The target was a bacterial four helix bundle protein.

Target sequence: MLYKSHLEVPVFKLAHKLTLEIYRATEKFPRSEIYGIISQLRRAMASIPANIVEGFYRKSRKELIQFLIISRGSCGEVRYFLLLSKDLGYVNVDKYLELDSLVEEIHKQLNGWIRSLKAGA

Starting binder sequence: DELTLDTAFGDNPSPETVARLIRAVLDDQFGEVDAFVARIVLKVKIERNEAIRRYVEAHFSPEELARFYAAAQ

In silico complex, binder last:
Amino acid sequence: MLYKSHLEVPVFKLAHKLTLEIYRATEKFPRSEIYGIISQLRRAMASIPANIVEGFYRKSRKELIQFLIISRGSCGEVRYFLLLSKDLGYVNVDKYLELDSLVEEIHKQLNGWIRSLKAGA
Amino acid sequence: DELTLDTAFGDNPSPETVARLIRAVLDDQFGEVDAFVARIVLKVKIERNEAIRRYVEAHFSPEELARFYAAAQ
């Protein structure tokens, strides 16, 4: 595995760092949510950088696009669980807005990358 | 040297800390990948925190801020 190669992907690094922030933020959640929203939010968030890496090491542009689309879909799932966490009172509104804005930025970066790959640039 | 990408992700950064991070980015003190990530994170913090936004707007010229935001794509 070529760590330096995927570490040079800016959206991967942003997604990885945000995953770490999600792990920290969910440490404060009620322990009754360990197998509920904690597990689901962490899984959804980690899926974003994981699928970027999976696609990065595929051999075709078509396969890379396929995995980036999966990562993009996981952005939506994360945004839902962040909203749910805020509405249940586990995350305050200001923190929710910050995290949601970062997920939206990842989504925009993925859209741009997918569009570039489809254009054959 | 205490200014790293993790500093940009810190909770409740002072407006002064954010300004130091912006200056570090503008002065090319981060690698290209880290600068890209830092610009995005700092942009979000500036947009979400009025005290930070006011401080940054008072301590950087419009041209400096345009250059900072434009490089974030």
């Amino acid at each position: 595995m070529l760590y330096k190669s995927h570490l040079e992907v800016p959206v991967f690094k942003l997604a990885h760092k945000l995953t770490l922030e999600i792990y920290r933020a969910t440490e404060k959640f009620p322990r009754s949510e360990i197998y509920g929203i904690i597990s689901q939010l962490r899984r959804a968030m980690a899926s974003i950088p994981a699928n970027i890496v999976e696609g990065f090491y595929r051999k075709s542009r078509k396969e890379l696009i396929q995995f980036l689309i999966i990562s993009r879909g996981s952005c939506g799932e994360v945004r839902y669980f962040l909203l749910l966490s805020k509405d249940l009172g586990y995350v305050n509104v200001d923190k929710y807005l910050e995290l949601d804005s970062l997920v939206e930025e990842i989504h925009k970066q993925l859209n741009g990358w997918i569009r570039s790959l489809k254009a054959g640039a | 040297d205490e200014l790293t990408l993790d500093t940009a992700f810190g909770d409740n950064p002072s407006p002064e800390t954010v300004a130091r991070l912006i200056r570090a980015v503008l002065d090319d003190q981060f690698g290209e990948v880290d600068a890209f990530v830092a610009r995005i994170v700092l942009k979000v913090k500036i947009e979400r925190n009025e005290a930070i936004r006011r401080y940054v707007e008072a301590h950087f010229s419009p041209e400096e801020l345009a250059r900072f935001y434009a490089a974030a794509q």

Every structure here, and every gain, loss or tie in binding, was estimated by computation rather than measured.

## Variant 1: L5Y

Leu5, in the binder's first helix, lay against the target's Lys13 and Lys17. Applied to this binder, L5Y was predicted to be detrimental to binding, so the starting design remained the running best. The tyrosine hydrogen-bonded to both lysines and still packed on Lys17, but binder Phe9 lost contact with target Glu21. Exposed hydrogen bonds compete with water and may not have repaid that lost packing.

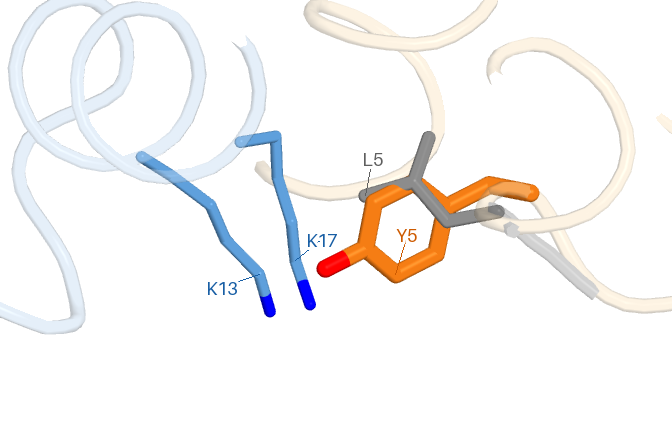
L5Y beside target Lys13 and Lys17, with the old side chain gray, the new one orange and target residues blue. Here and below, any dashes link polar atoms that lie close in one sampled model; the text follows the consensus of the predictions, so the two can differ.

## Variant 2: D11Q

Asp11, in a binder loop, formed a salt bridge with target Lys95 while sitting near the like-charged Glu21. What D11Q did, in the model, was reduce binding. The glutamine made no lasting contact with the target, suggesting that the salt bridge was worth more than relief from the repulsion.

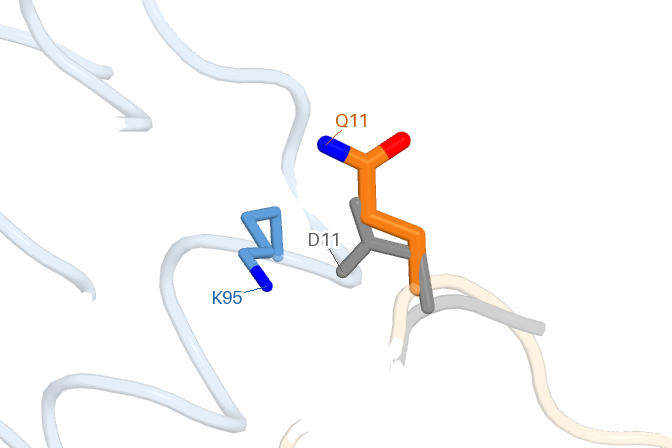
D11Q with target Lys95.

## Variant 3: F9L+K45I

The binder's Phe9, in helix 1, rested on target Lys17 and Glu21, and its Lys45, in helix 3, paired with target Glu98. F9L+K45I appeared highly detrimental to predicted binding. The variant could not be placed reliably on the target. Losing the aromatic ring, the charge pair or both could have been responsible.

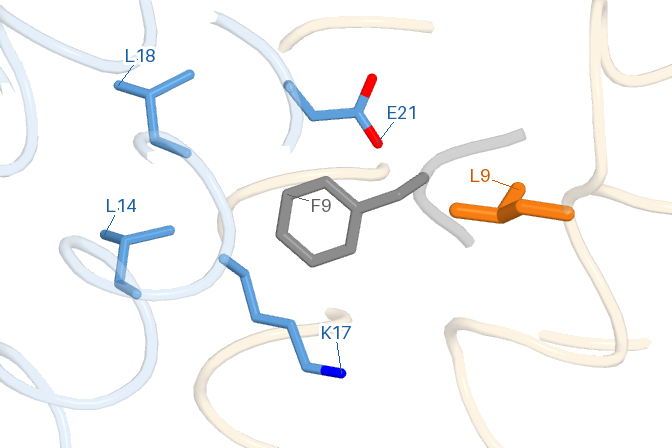
F9L, overlaid on the earlier pose, with target Leu14, Lys17, Leu18 and Glu21.

## Variant 4: F9Q+D34E

This variant replaced the same Phe9 along with binder Asp34, a helix 3 residue salt-bridged to target Lys13. With F9Q+D34E, the binder was predicted to be far poorer than the running best. Its position on the target was uncertain. Glutamine put a polar group where a nonpolar ring had been, and glutamate moved a charge farther out, but their effects could not be separated.

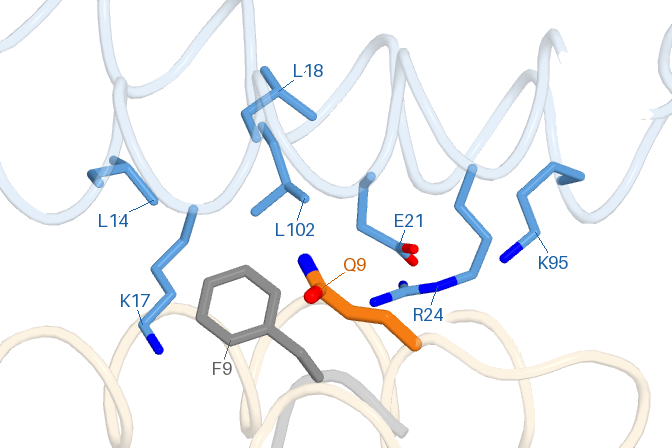
F9Q among target residues including Leu14, Lys17, Leu18 and Glu21.

## Variant 5: F36W+I40L

In the binder's helix 3, Phe36 touched target Pro10 and Gln109, and Ile40 touched Leu14 and Glu105. F36W+I40L left the binder weaker in the prediction. The tryptophan kept both contacts and added the target's Val11 and Leu14, whereas the leucine only grazed Leu14, Leu102 and Glu105. Looser packing at position 40 may have outweighed those additions, or the bulky tryptophan may itself have fitted poorly.

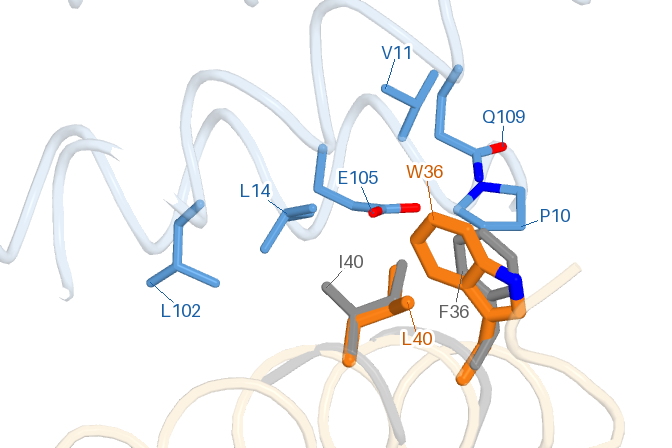
F36W+I40L with target Pro10, Val11, Leu14, Leu102, Glu105 and Gln109.

## Variant 6: V44I

Val44, farther along the binder's helix 3, sat against target Glu98, Ser101 and Leu102. V44I was predicted to be roughly neutral for binding and was not kept. Isoleucine met the same three residues, so the site apparently had room for an extra carbon but offered little reward for it.

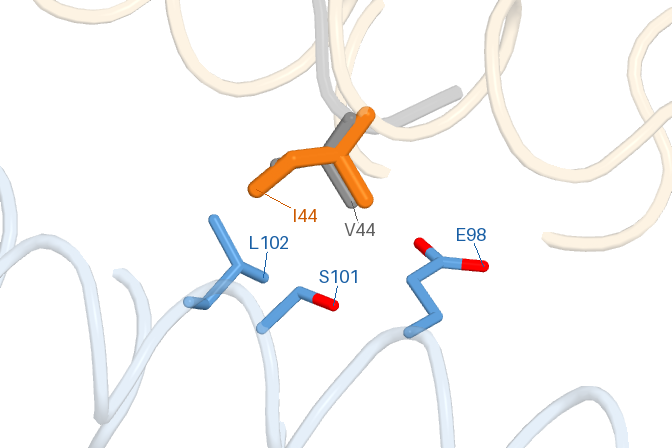
V44I with target Glu98, Ser101 and Leu102.

## Variant 7: I40F

Binder Ile40, which packed on target Leu14 and Glu105, was now changed alone. What I40F did was sharply reduce predicted binding. No dependable arrangement of the complex emerged. Phenylalanine is also hydrophobic, so the likely difficulty was the size and shape of its rigid ring.

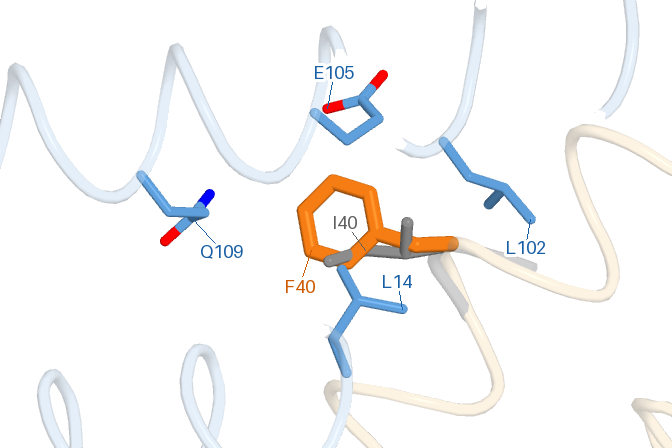
I40F with target Leu14, Leu102, Glu105 and Gln109.

## Variant 8: I40K

The same binder isoleucine, between target Leu14 and Glu105, became a lysine. I40K appeared very damaging to modelled binding. Although lysine could in principle pair with Glu105, the variant found no convincing position on the target. Together with the leucine and phenylalanine variants, this suggested a site suited to isoleucine's compact, branched, nonpolar shape.

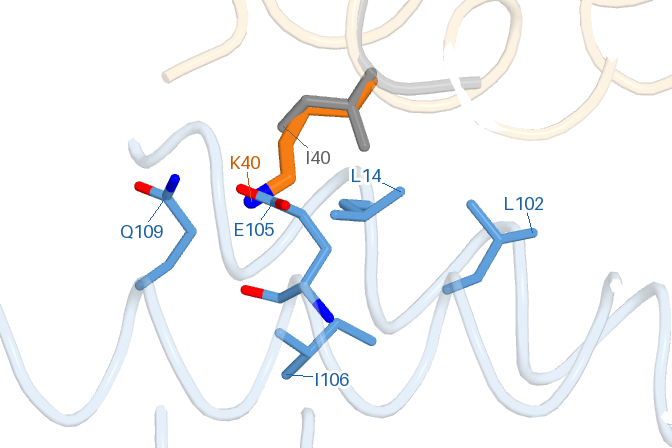
I40K, overlaid on the earlier pose, near target Leu14, Leu102 and Glu105.

## Variant 9: V44A+R54E

Binder Val44 contacted target Glu98, Ser101 and Leu102, while Arg54, in the binder's helix 4, had no persistent target contact. V44A+R54E gave what was likely, by computation, a much poorer binder than the running best. The complex could not be modelled with confidence. Alanine may have left a gap at the interface, though the charge reversal could also have disturbed the binder's fold or electrostatics.

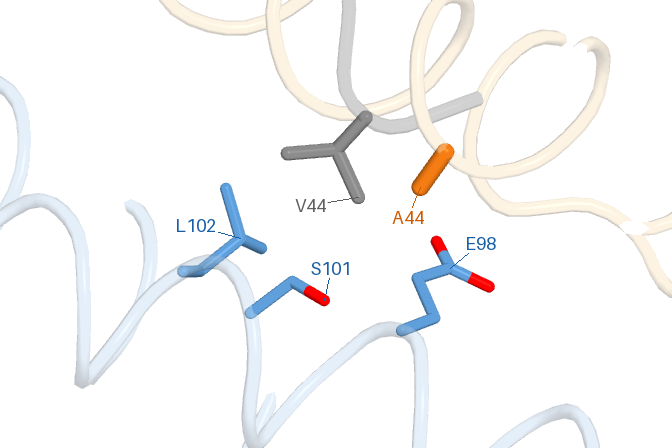
V44A with target Glu98, Ser101 and Leu102.

## Variant 10: F9M+F36L

Two binder phenylalanines changed together: Phe9, on target Lys17 and Glu21, and Phe36, on Pro10 and Gln109. F9M+F36L left the binder stronger in the prediction, and the variant became the running best.

Met9 packed on Glu21 and made a backbone hydrogen bond to target Lys95, while Leu36 lay against Glu105. The binder also shifted on the target. Its Val33 gained Pro10 and Leu14 and left Glu8, its Leu5 left Lys13, and its Asp6 lost a salt bridge with Lys17 and approached the like-charged Glu21. Slimmer, more flexible side chains may have let the helices settle better, but neither mutation could be credited alone.

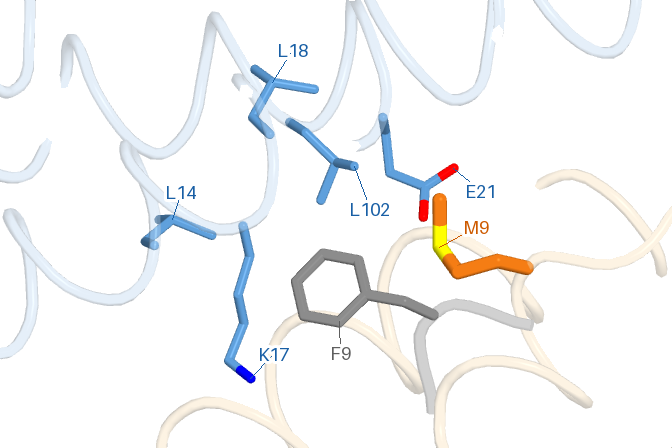
F9M with target Leu14, Lys17, Leu18, Glu21 and Leu102.

## Variant 11: L5I

In the shifted pose, binder Leu5 packed on target Lys17. Applied to this binder, L5I was predicted to be severely detrimental. The model gave no trustworthy binding pose. Isoleucine branches closer to the backbone, which might have disturbed the short helix or its fit, but one contact hardly explained so large a loss.

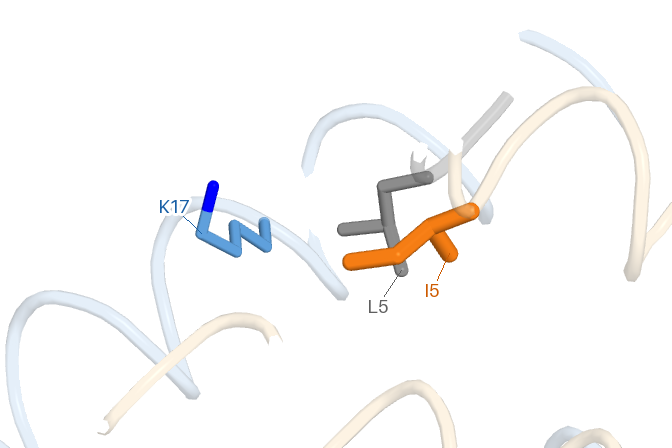
L5I, overlaid on the earlier pose, with target Lys17.

## Variant 12: V41H

Val41, in the binder's helix 3, lay against target Glu98 and Leu102. What V41H did was boost predicted binding, and it joined F9M+F36L in the running best. The histidine kept both packing contacts and hydrogen-bonded to the target's Glu21 and Glu98. Elsewhere, binder Leu36 reached Leu14, and binder Asp6 no longer sat close to Glu21. The ring probably suited this site because it offered polar nitrogens to the glutamates and a flat surface to the leucine.

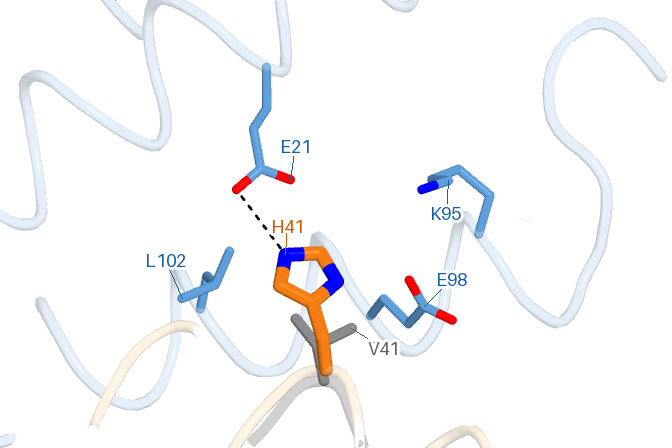
V41H with target Glu21, Lys95, Glu98 and Leu102.

## Variant 13: R48V

Arg48, late in the binder's helix 3, packed on target Asp94 and Leu97 and formed a salt bridge with Asp94. R48V appeared strongly detrimental to computed binding. The binder's placement became unreliable. Valine has neither arginine's reach nor its charge, so this end of the helix probably lost an anchor.

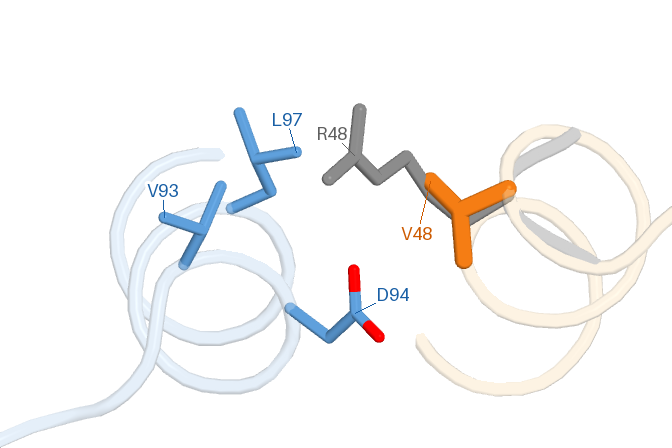
R48V, overlaid on the earlier pose, with target Val93, Asp94 and Leu97.

## Variant 14: D6S

Asp6, in the binder's helix 1, now only brushed target Arg24. With D6S, the binder was expected to be far poorer than the running best. No well-defined complex was obtained. Such a faint contact did not account for the result, though longer-range attraction to nearby positive charges may have mattered.

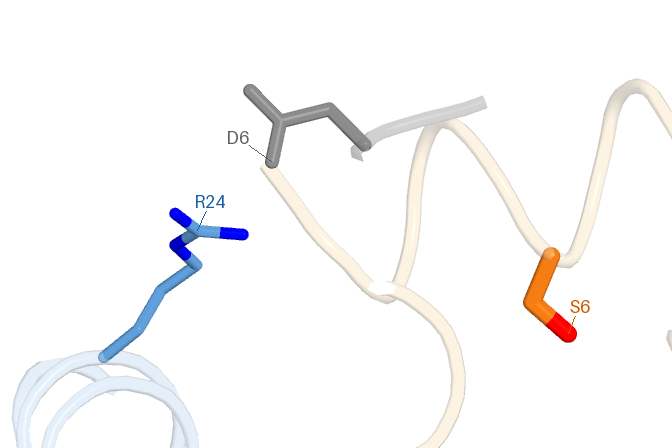
D6S, overlaid on the earlier pose, with target Arg24.

## Variant 15: V37S

Val37, in the binder's helix 3, rested on target Leu102. V37S left the binder weaker, according to the model. The serine only skimmed Leu14, Glu21 and Leu102, and binder Leu36 lost its contact with Leu14. A small polar side chain probably covered these target leucines less well than valine.

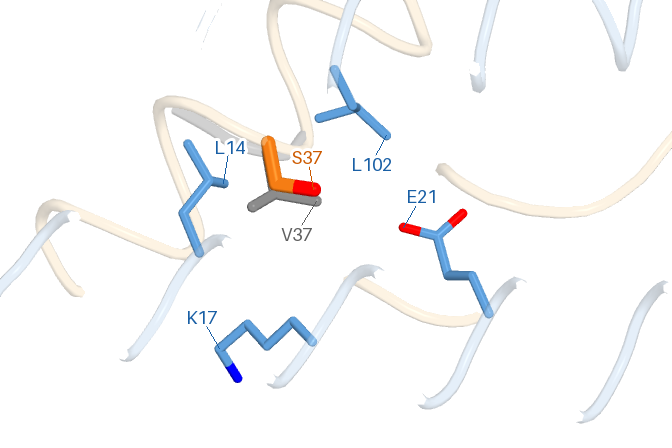
V37S with target Leu14, Lys17, Glu21 and Leu102.

## Variant 16: H41K+V44K

Binder His41 hydrogen-bonded to target Glu21 and Glu98 and packed on Glu98 and Leu102, while binder Val44 touched Leu97 and Glu98. H41K+V44K was predicted to be highly detrimental to binding. Lys41 formed a salt bridge with Glu21, and both lysines lay against Glu98, but the contacts with Leu102 and Leu97 disappeared. Binder Met9 also lost its packing and backbone hydrogen bond, and Leu36 left Leu14. Matching the target's negative charge apparently did not make up for the lost fit, although either lysine could have been to blame.

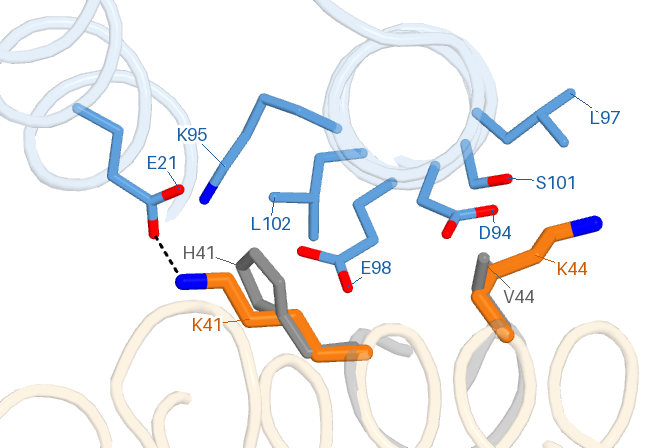
H41K+V44K among target residues including Glu21, Leu97, Glu98 and Leu102.

## Variant 17: D34Q

Binder Asp34, originally paired with target Lys13, now formed a salt bridge with Lys17. What D34Q did was greatly reduce predicted binding. The model could not settle on a pose. Neutral glutamine cannot form a salt bridge, so that charge pair probably helped position helix 3.

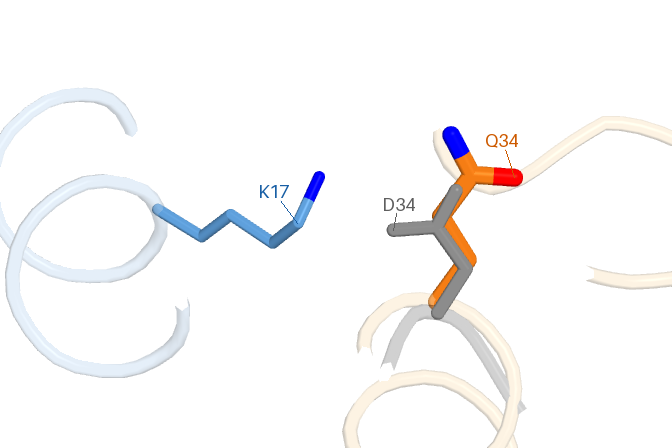
D34Q, overlaid on the earlier pose, with target Lys17.

## What the predictions favored

The best design overall carried F9M+F36L+V41H. It was predicted to bind far better than the starting design, with a confidently modelled interface.

Final binder sequence: DELTLDTAMGDNPSPETVARLIRAVLDDQFGEVDALVARIHLKVKIERNEAIRRYVEAHFSPEELARFYAAAQ

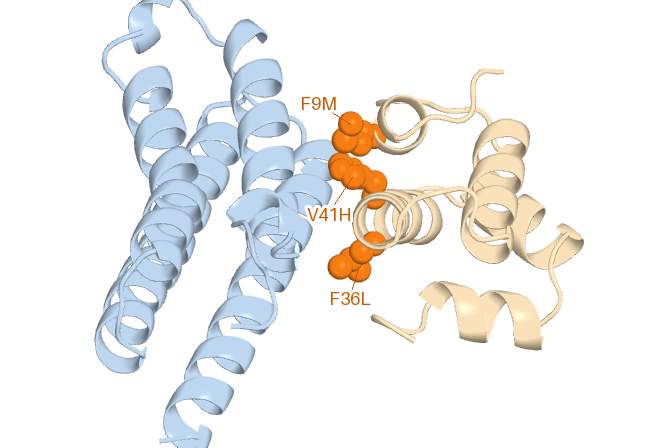
The final complex, with the target pale blue, the binder pale orange and the side chains that differ from the start as orange spheres.

The predictions favored a binder whose helix 3 laid moderately sized nonpolar side chains, Val33, Leu36, Val37, Ile40 and Val44, along the target's Pro10, Leu14, Leu97 and Leu102. Position 40 did best with isoleucine, while position 44 accepted valine or isoleucine. Histidine at 41 combined packing with hydrogen bonds to target Glu21 and Glu98. In helix 1, the favored residues were leucine at 5, aspartate at 6 and methionine at 9, the last tested only together with Leu36.

Around this core, the models favored complementary charges: binder Asp11 with target Lys28 and Lys95, Asp34 with Lys17, Lys45 with Glu98, and Arg48 with Asp94. They disfavored removing those charges, placing an aromatic ring or a charge at 40 or a small polar residue at 37, and trading close packing for new polar contacts.